# Nanobody design against an ankyrin repeat protein

The target is an ankyrin repeat domain-containing protein from the Terrabacteria group.

Target sequence: MNNKKRYPVLHTEEEIIQRLCFLIINKNTAEFEYRLNQGIDPNIKVEGTPILMIASQFSLIDIEDKRAFEIVQLLLRYGANPLETDLTGKNAIDLLLTESEKEEKQLQSLFPSFIPYQKREILSHVI

Starting nanobody, numbered sequentially along the chain: QVQLQESGGGLVQAGGSLRLSCAASGNSFSRYFMGWYRQAPGKEREFVAAIFREGQTEYADSVKGRFTISRDNAKNTVYLQMNSLKPEDTAVYYCASLAKFYWGQGTQVTVSS

Here is the predicted structure of the unmutated complex.
Amino acid sequence: MNNKKRYPVLHTEEEIIQRLCFLIINKNTAEFEYRLNQGIDPNIKVEGTPILMIASQFSLIDIEDKRAFEIVQLLLRYGANPLETDLTGKNAIDLLLTESEKEEKQLQSLFPSFIPYQKREILSHVI
Amino acid sequence: QVQLQESGGGLVQAGGSLRLSCAASGNSFSRYFMGWYRQAPGKEREFVAAIFREGQTEYADSVKGRFTISRDNAKNTVYLQMNSLKPEDTAVYYCASLAKFYWGQGTQVTVSS
């Protein structure tokens, strides 16, 4: 493998899943964008979990590293549906909902049409 | 629920070795994506190693060449062999089924200088 920005050809969904997960862990935004631009489905699921939810989880683990969040933004830009659910019925919005101001700001930047009023209304019904 | 159980942590001198184990029960074992993370006091949790379905592995640069992740699918168990340990490796080590959002409770590794 030469070290110039040449990326291996991926032939199967399994190879694609494995590579995308590697790129999320390593926060390799350049190759991740390349793969999306080559037509990889941004709604792909890993054992029933949308890749967007996986990237979202990692952005919360390393909230100070903007590259983790950039992968979430890339997925959304290329058509990832934040309402797709995992096998438990949770979606990426459910992962990012929180009482803290920090997570609320992150949620707003991911879903610009989200209104804090809707969040307050939802929470008032959960007591 | 307790679906991942780490073991094998402890106190070791710099230059020493430890082997961590992570036993998965129920549906917590992922055939696609099992890994190890660690968290030192006052630091964010960081990636250590991952193993994928076909045996491919990834490592953080800080542990490459010193740590080896492996898996026994028949036992639903993931291992982390840690060699040439440094004081900087001191942390709580977490096993994870990352695609399924399961995390273990962690096992403490302390490397004395």

All structures and effects on binding described here come from computational prediction rather than measurement.

## Step 1: p.Ala50Tyr/p.Glu58Thr

These CDR2 changes leave predicted binding essentially unchanged. Tyr50 reaches target Ile25 and Phe58, whereas alanine only grazed Ile25, but the shorter Thr58 gives up most of glutamate's contact with target Phe22. Gains and losses may cancel, and the starting design remains the current lead.

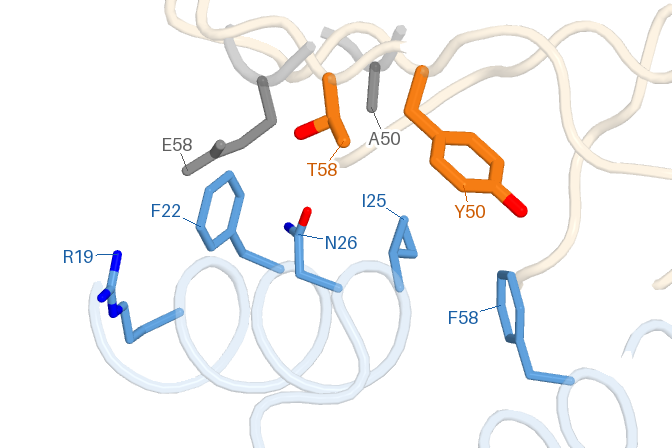
Close-up of p.Ala50Tyr/p.Glu58Thr with target Phe22, Ile25 and Phe58, showing old side chains in gray, new ones in orange and target residues in blue. Only one of the repeated predictions is pictured each time, with dashes for its possible hydrogen bonds; the description keeps to bonds found in a majority of the models.

## Step 2: p.Arg31Gln/p.Phe52Gly

Predicted binding is again unchanged, so neither change is kept. CDR1 position 31 loses its backbone hydrogen bond to target Glu47, and CDR2 position 52 loses the ring that lay against target Gln18, Cys21 and Phe22. The contacts do not explain why this costs so little.

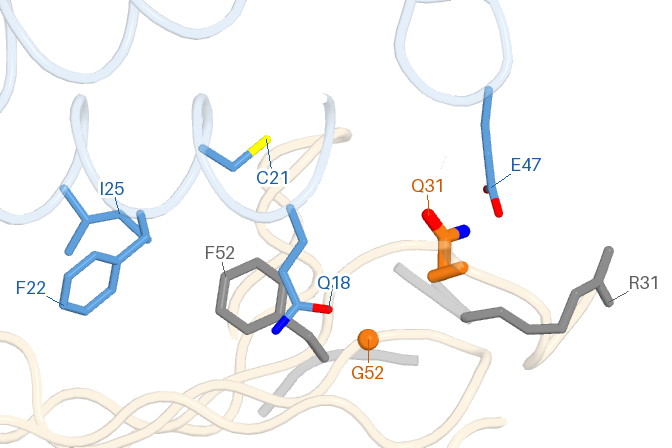
Close-up of p.Arg31Gln/p.Phe52Gly with target Gln18, Cys21, Phe22 and Glu47.

## Step 3: p.Ser30Thr/p.Phe101Tyr

This pair is predicted to weaken binding and is dropped. In CDR1, Ser30 hydrogen-bonded to target Glu47; in CDR3, Phe101 rested on target Thr49, Met53, Ile54 and Gln57. Tyrosine's hydroxyl may be awkward to bury there, but the variant has no reliable pose to confirm this.

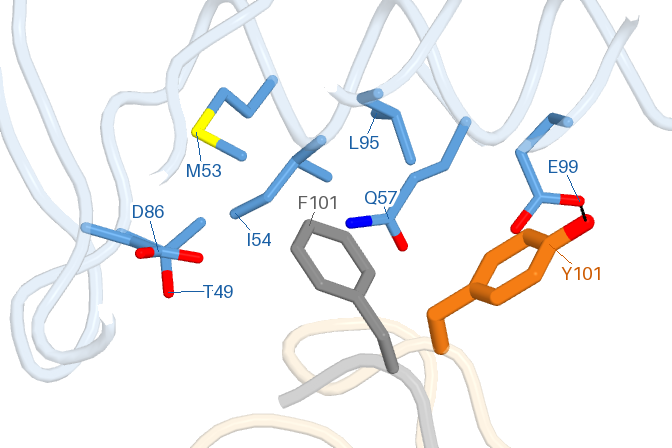
Close-up of p.Phe101Tyr with target Thr49, Met53, Ile54 and Gln57.

## Step 4: p.Glu54Asn/p.Phe101Leu

Predicted binding is improved, and this variant becomes the current lead. In CDR2, Asn54 hydrogen-bonds to target Gln18, which glutamate only brushed; an amide can both donate and accept such bonds. The smaller Leu101 keeps target Thr49, Met53 and Gln57 but releases Ile54. Either change could supply the gain.

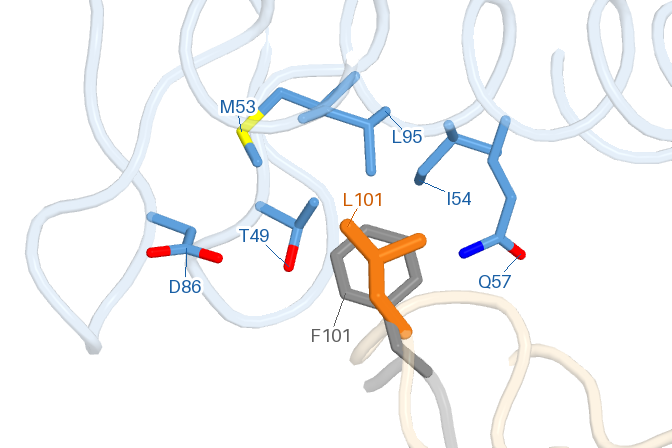
Close-up of p.Phe101Leu with target Thr49, Met53, Ile54 and Gln57.

## Step 5: p.Phe33Leu/p.Ala99Leu

Together these leucines reduce predicted binding and are not retained. The nanobody shifts, and CDR1 position 33 moves from target Cys21, Ile25 and Phe58 to Gln18 and Phe22. In CDR3, Leu99 keeps target Val46 and adds Cys21, but loses alanine's backbone bond to Thr49. CDR1 also loses its hydrogen bonds to target Glu47, so the displacement may be responsible.

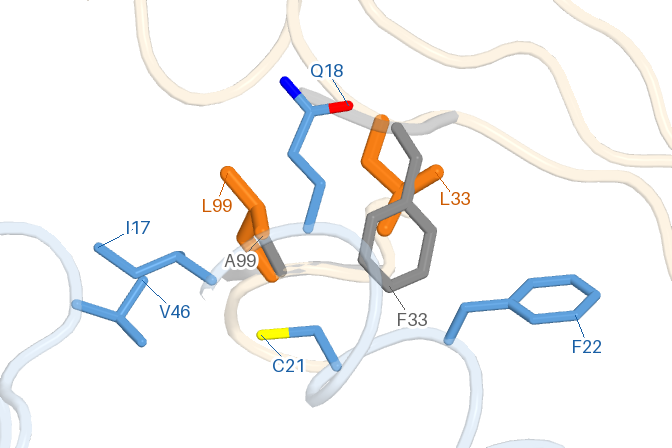
Close-up of p.Phe33Leu/p.Ala99Leu with target Gln18, Cys21, Phe22 and Val46, the old binder laid onto the new pose.

## Step 6: p.Phe33Leu/p.Phe52Tyr

Here predicted binding holds steady, and the current lead stays. Leu33 keeps target Cys21 and Ile25 but loses Phe58, while Tyr52 keeps only target Gln18 and Phe22. New hydrogen bonds from binder Leu98 and Trp103 to target Gln57 may compensate. Leucine at 33 is thus tolerable in some combinations.

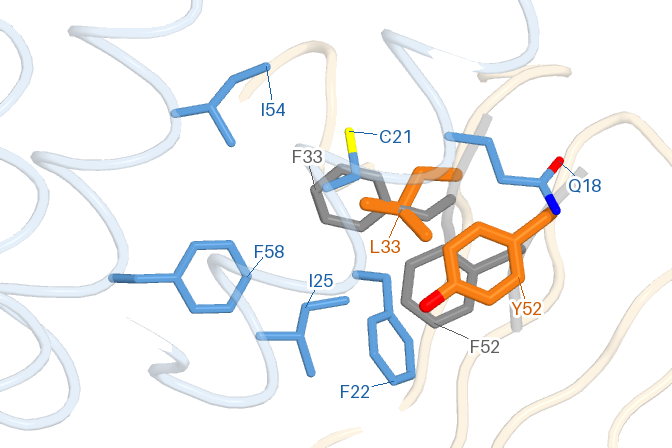
Close-up of p.Phe33Leu/p.Phe52Tyr with target Gln18, Cys21, Phe22, Ile25 and Phe58.

## Step 7: p.Glu58Asp/p.Lys100Arg

These charge-preserving changes leave predicted binding about the same and are not adopted. Asp58 stays against target Phe22 and adds a hydrogen bond to Asn26. In CDR3, Arg100 forms a salt bridge with target Glu47, which lysine merely touched. Competition from water may limit the value of these polar contacts.

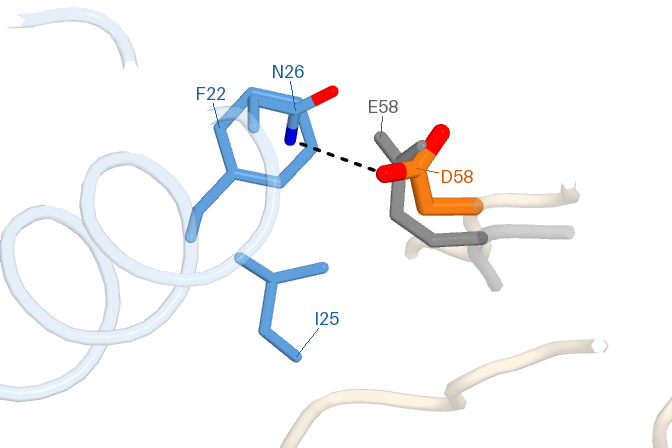
Close-up of p.Glu58Asp with target Phe22, Ile25 and Asn26.

## Step 8: p.Tyr32Leu/p.Phe33Val

Removing both CDR1 rings is predicted to weaken binding, so the current lead stands. Leu32 keeps target Val46 and Glu47, gaining a backbone bond to the latter, but loses Ile17. Val33 only skims target Ile25, where phenylalanine also covered Cys21 and Phe58. Reduced hydrophobic burial is a likely cause.

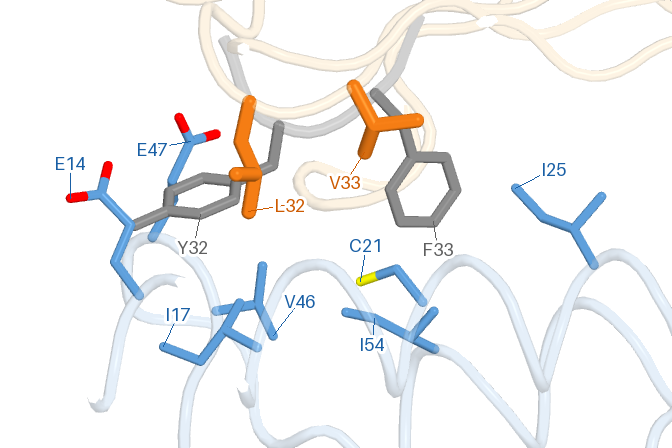
Close-up of p.Tyr32Leu/p.Phe33Val with target Ile17, Cys21, Ile25, Val46 and Glu47.

## Step 9: p.Phe52Ile/p.Asn54His

Predicted binding is reduced, and this CDR2 pair is set aside. His54 preserves asparagine's hydrogen bond to target Gln18. Ile52 loses Gln18 but keeps target Cys21, Phe22 and Ile25, while framework Phe47 leaves that same Ile25. Since glycine at 52 was tolerated, lost contact area alone is a poor explanation.

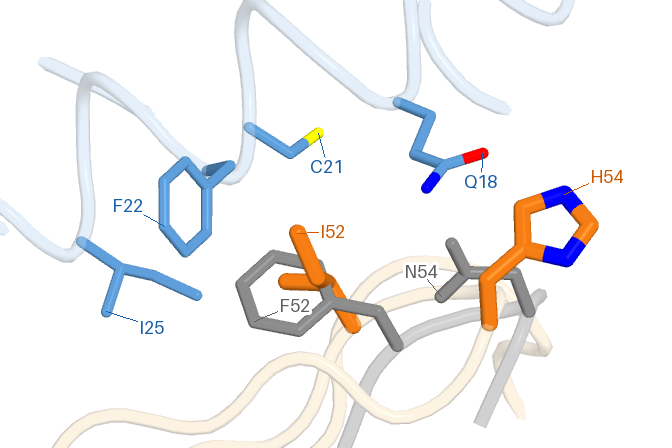
Close-up of p.Phe52Ile/p.Asn54His with target Gln18, Cys21, Phe22 and Ile25.

## Step 10: p.Phe29Ser/p.Ala99Leu

This combination is predicted to strengthen binding greatly and becomes the current lead. In CDR1, Ser29 hydrogen-bonds to target Glu47, where phenylalanine had no stable contact. Leu99 extends beyond target Val46 to Glu47 and Ile54, and its backbone bonds to Gln57 instead of Thr49.

The surroundings reorganize too. Binder residues 30 and 31 release target Glu47, Arg53 moves its salt bridge from target Glu14 to Glu47, and Lys100 reaches target Asp86. Because Leu99 also appeared in step 5, where predicted binding fell, its value seems to depend on the accompanying residues.

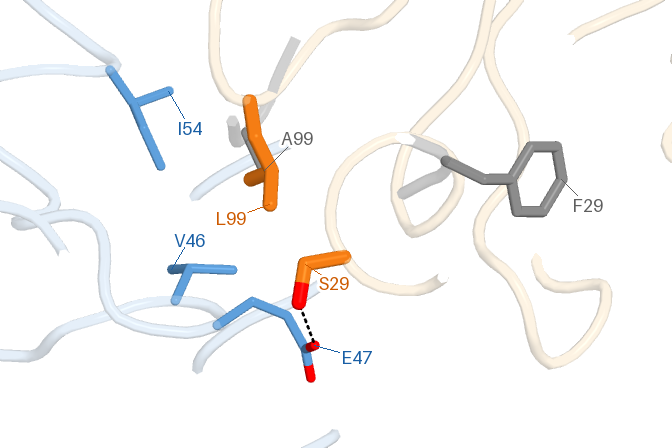
Close-up of p.Phe29Ser/p.Ala99Leu with target Val46, Glu47 and Ile54.

## Step 11: p.Glu58Tyr/p.Leu101Asn

Predicted binding drops sharply, and both changes are discarded. Tyr58 keeps target Phe22 but loses the hydrogen bond that glutamate makes to Asn26 in the current lead. Leu101 lay against target Gln57, Phe58 and Ile61, with a backbone bond to Gln57; Asn101 hardly engages them. A polar amide probably suits this largely nonpolar patch poorly, and binder Leu99 and Lys100 lose contacts as well.

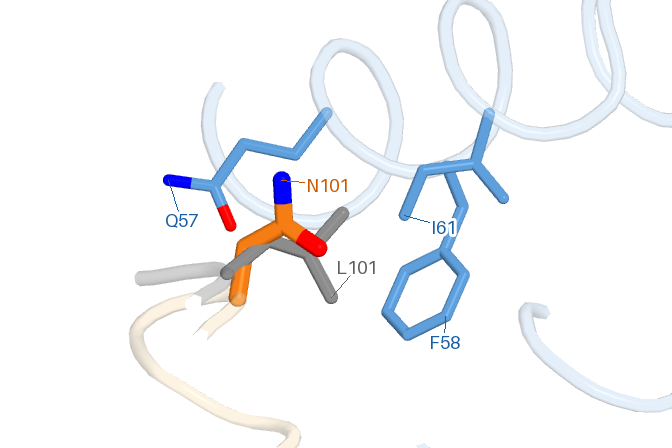
Close-up of p.Leu101Asn with target Gln57, Phe58 and Ile61.

## Step 12: p.Phe33Tyr/p.Leu101Trp

These larger aromatics are predicted to weaken binding severely and are not kept. Phe33 sat against target Cys21, Phe22 and Ile25, and Leu101 against target Gln57, Phe58 and Ile61. Crowding at either site is plausible, though no dependable pose emerges to show it.

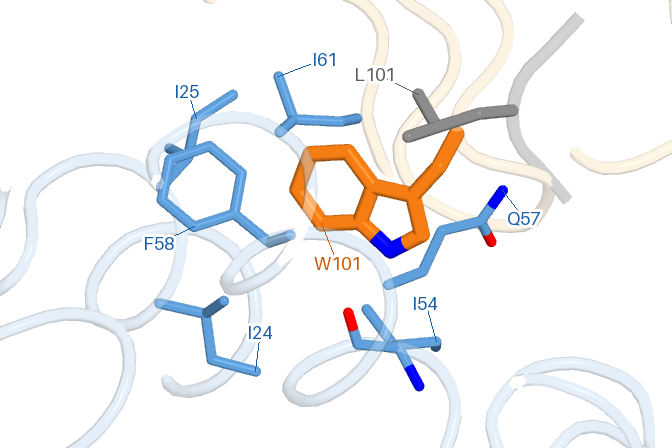
Close-up of p.Leu101Trp with target Gln57, Phe58 and Ile61.

## Step 13: p.Asn54Gln/p.Leu99Arg

Predicted binding is much reduced, leaving the current lead in place. Asn54 hydrogen-bonded to target Glu14 and Gln18, and Leu99 nestled against target Val46, Glu47 and Ile54. Arginine may bring too much length and charge to that partly hydrophobic site, but the variant cannot be placed with confidence.

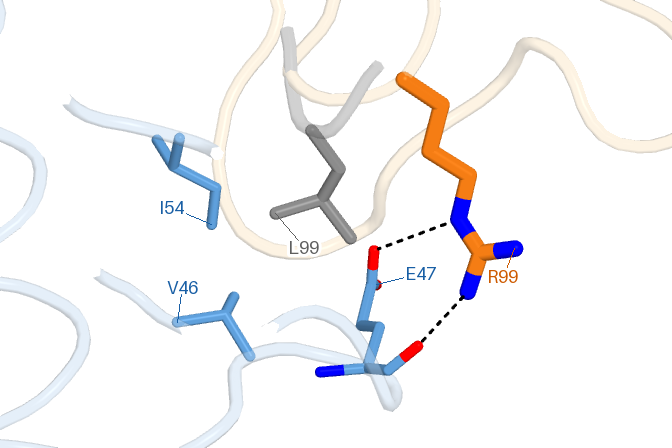
Close-up of p.Leu99Arg with target Val46, Glu47 and Ile54.

## Step 14: p.Ala50Gly/p.Leu101Ile

The result is a large loss of predicted binding, and the pair is dropped. Gly50 loses alanine's faint contact with target Phe22 and Ile25, while Ile101 keeps all of leucine's partners. Elsewhere, binder Ser29 releases target Glu47 and binder Phe33 leaves target Cys21. Glycine's flexibility or isoleucine's branching near the backbone may disturb the fit, but the local contacts do not settle it.

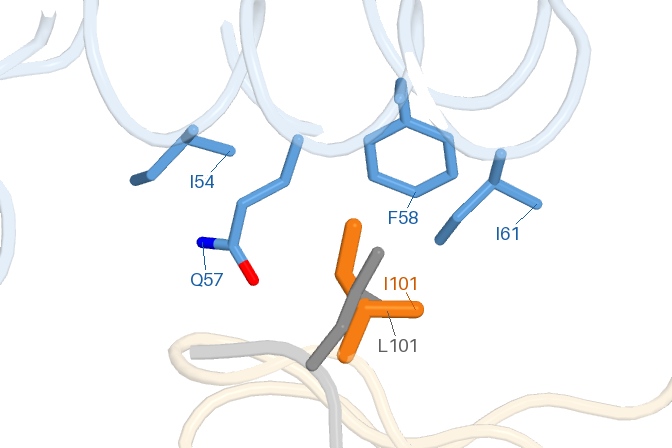
Close-up of p.Leu101Ile with target Gln57, Phe58 and Ile61.

## Step 15: p.Arg31Leu/p.Gln56Val

These changes are predicted to strengthen binding, giving a new current lead. In CDR2, Val56 keeps glutamine's contact with target Gln18 and adds Phe22, whose ring suits a nonpolar neighbor. Neither residue at position 31 makes lasting target contact. Valine is therefore the more visible explanation, although an indirect effect of Leu31 remains possible.

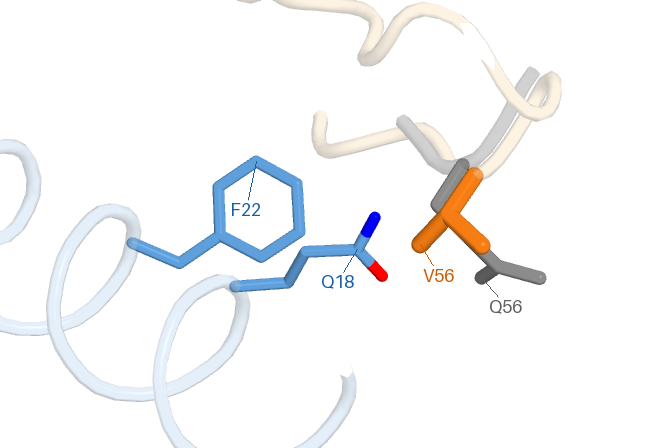
Close-up of p.Gln56Val with target Gln18 and Phe22.

## Step 16: p.Thr57Val/p.Leu99Tyr

Predicted binding falls steeply, so neither change carries forward. Thr57 in CDR2 only grazed target Phe22, whereas Leu99 fitted among target Val46, Glu47, Thr49 and Ile54. No trustworthy pose is found. As with arginine, the larger residue at 99 is the suspect, though it is not tested alone.

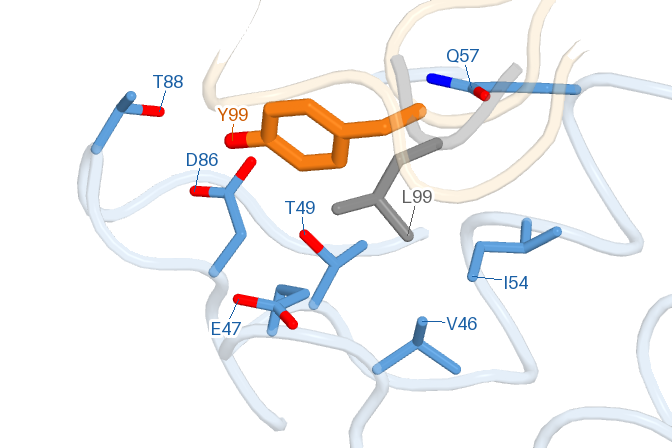
Close-up of p.Leu99Tyr with target Val46, Glu47, Thr49 and Ile54.

## Step 17: p.Phe52Met/p.Leu98Ile

This pair is predicted to weaken binding substantially and is set aside. Met52 keeps target Gln18 and Cys21 but loses Phe22. In CDR3, Ile98 still meets target Phe58 but lacks leucine's backbone bond to Gln57. Binder Ser29 and Asn54 also lose their hydrogen bonds, suggesting a disturbance across the interface.

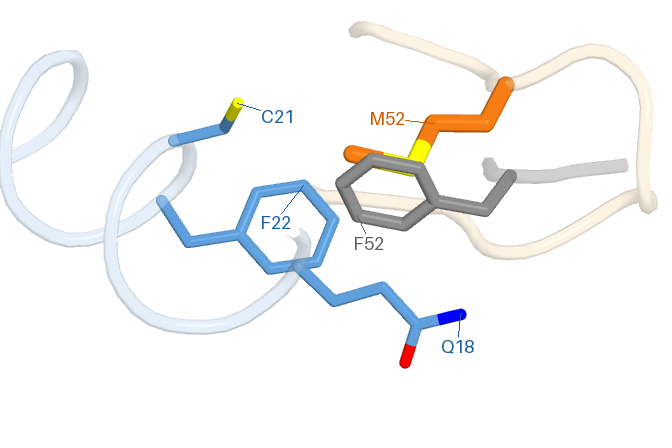
Close-up of p.Phe52Met with target Gln18, Cys21 and Phe22.

## Step 18: p.Asn54Asp/p.Leu101Met

Predicted binding is effectively unchanged, and the current lead is retained. Asp54 keeps the hydrogen bond to target Gln18, although its charge sits near target Glu14. Flexible, nonpolar Met101 still covers target Gln57, Phe58 and Ile61, without the backbone bond. A new hydrogen bond from binder Tyr32 to target Glu14 may offset these costs.

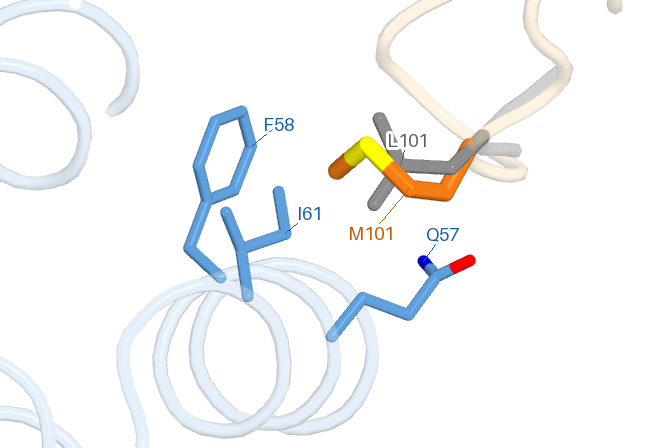
Close-up of p.Leu101Met with target Gln57, Phe58 and Ile61.

## The resulting design: p.Phe29Ser/p.Arg31Leu/p.Glu54Asn/p.Gln56Val/p.Ala99Leu/p.Phe101Leu

The best design combines steps 4, 10 and 15. Its predicted binding is greatly improved over the start, and its interface is modelled with confidence.

Final sequence: QVQLQESGGGLVQAGGSLRLSCAASGNSSSLYFMGWYRQAPGKEREFVAAIFRNGVTEYADSVKGRFTISRDNAKNTVYLQMNSLKPEDTAVYYCASLLKLYWGQGTQVTVSS

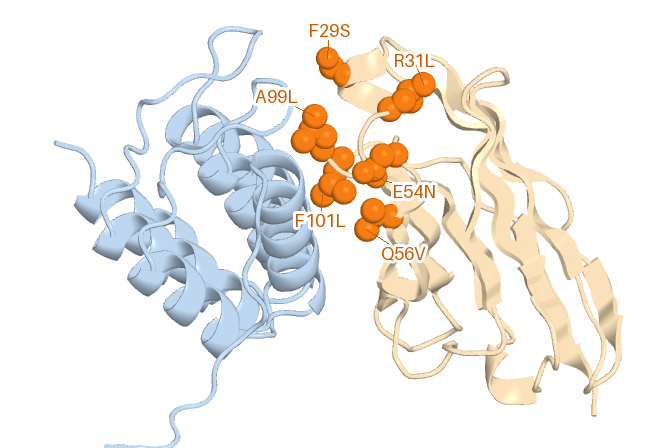
The final complex, with the target pale blue, the binder pale orange and side chains that differ from the start as orange spheres.

## What this target wants from a binder

The predictions favor medium-sized hydrophobic side chains in CDR3. Leu99 fits between the target's Val46–Thr49 loop and helical Ile54, while Leu98 and Leu101 cover target Phe58, and all three bond through their backbones to target Gln57. Methionine also appears acceptable at 101.

On the target helix bearing Cys21, Phe22 and Ile25, the favored design places Phe33, Phe52 and Val56, with Tyr32 nearby on target Val46. Polar partners complete the interface: Ser29 and Arg53 for target Glu47, Asn54 for target Gln18, Glu58 for target Asn26, and Lys100 for target Asp86.

The predictions disfavor variants with arginine or tyrosine at 99, asparagine, tyrosine or tryptophan at 101, isoleucine at 52, 98 or 101, or smaller residues at both 32 and 33. Because every change was tested with a partner, these preferences are inferences about combinations, and an added contact alone does not ensure better predicted binding.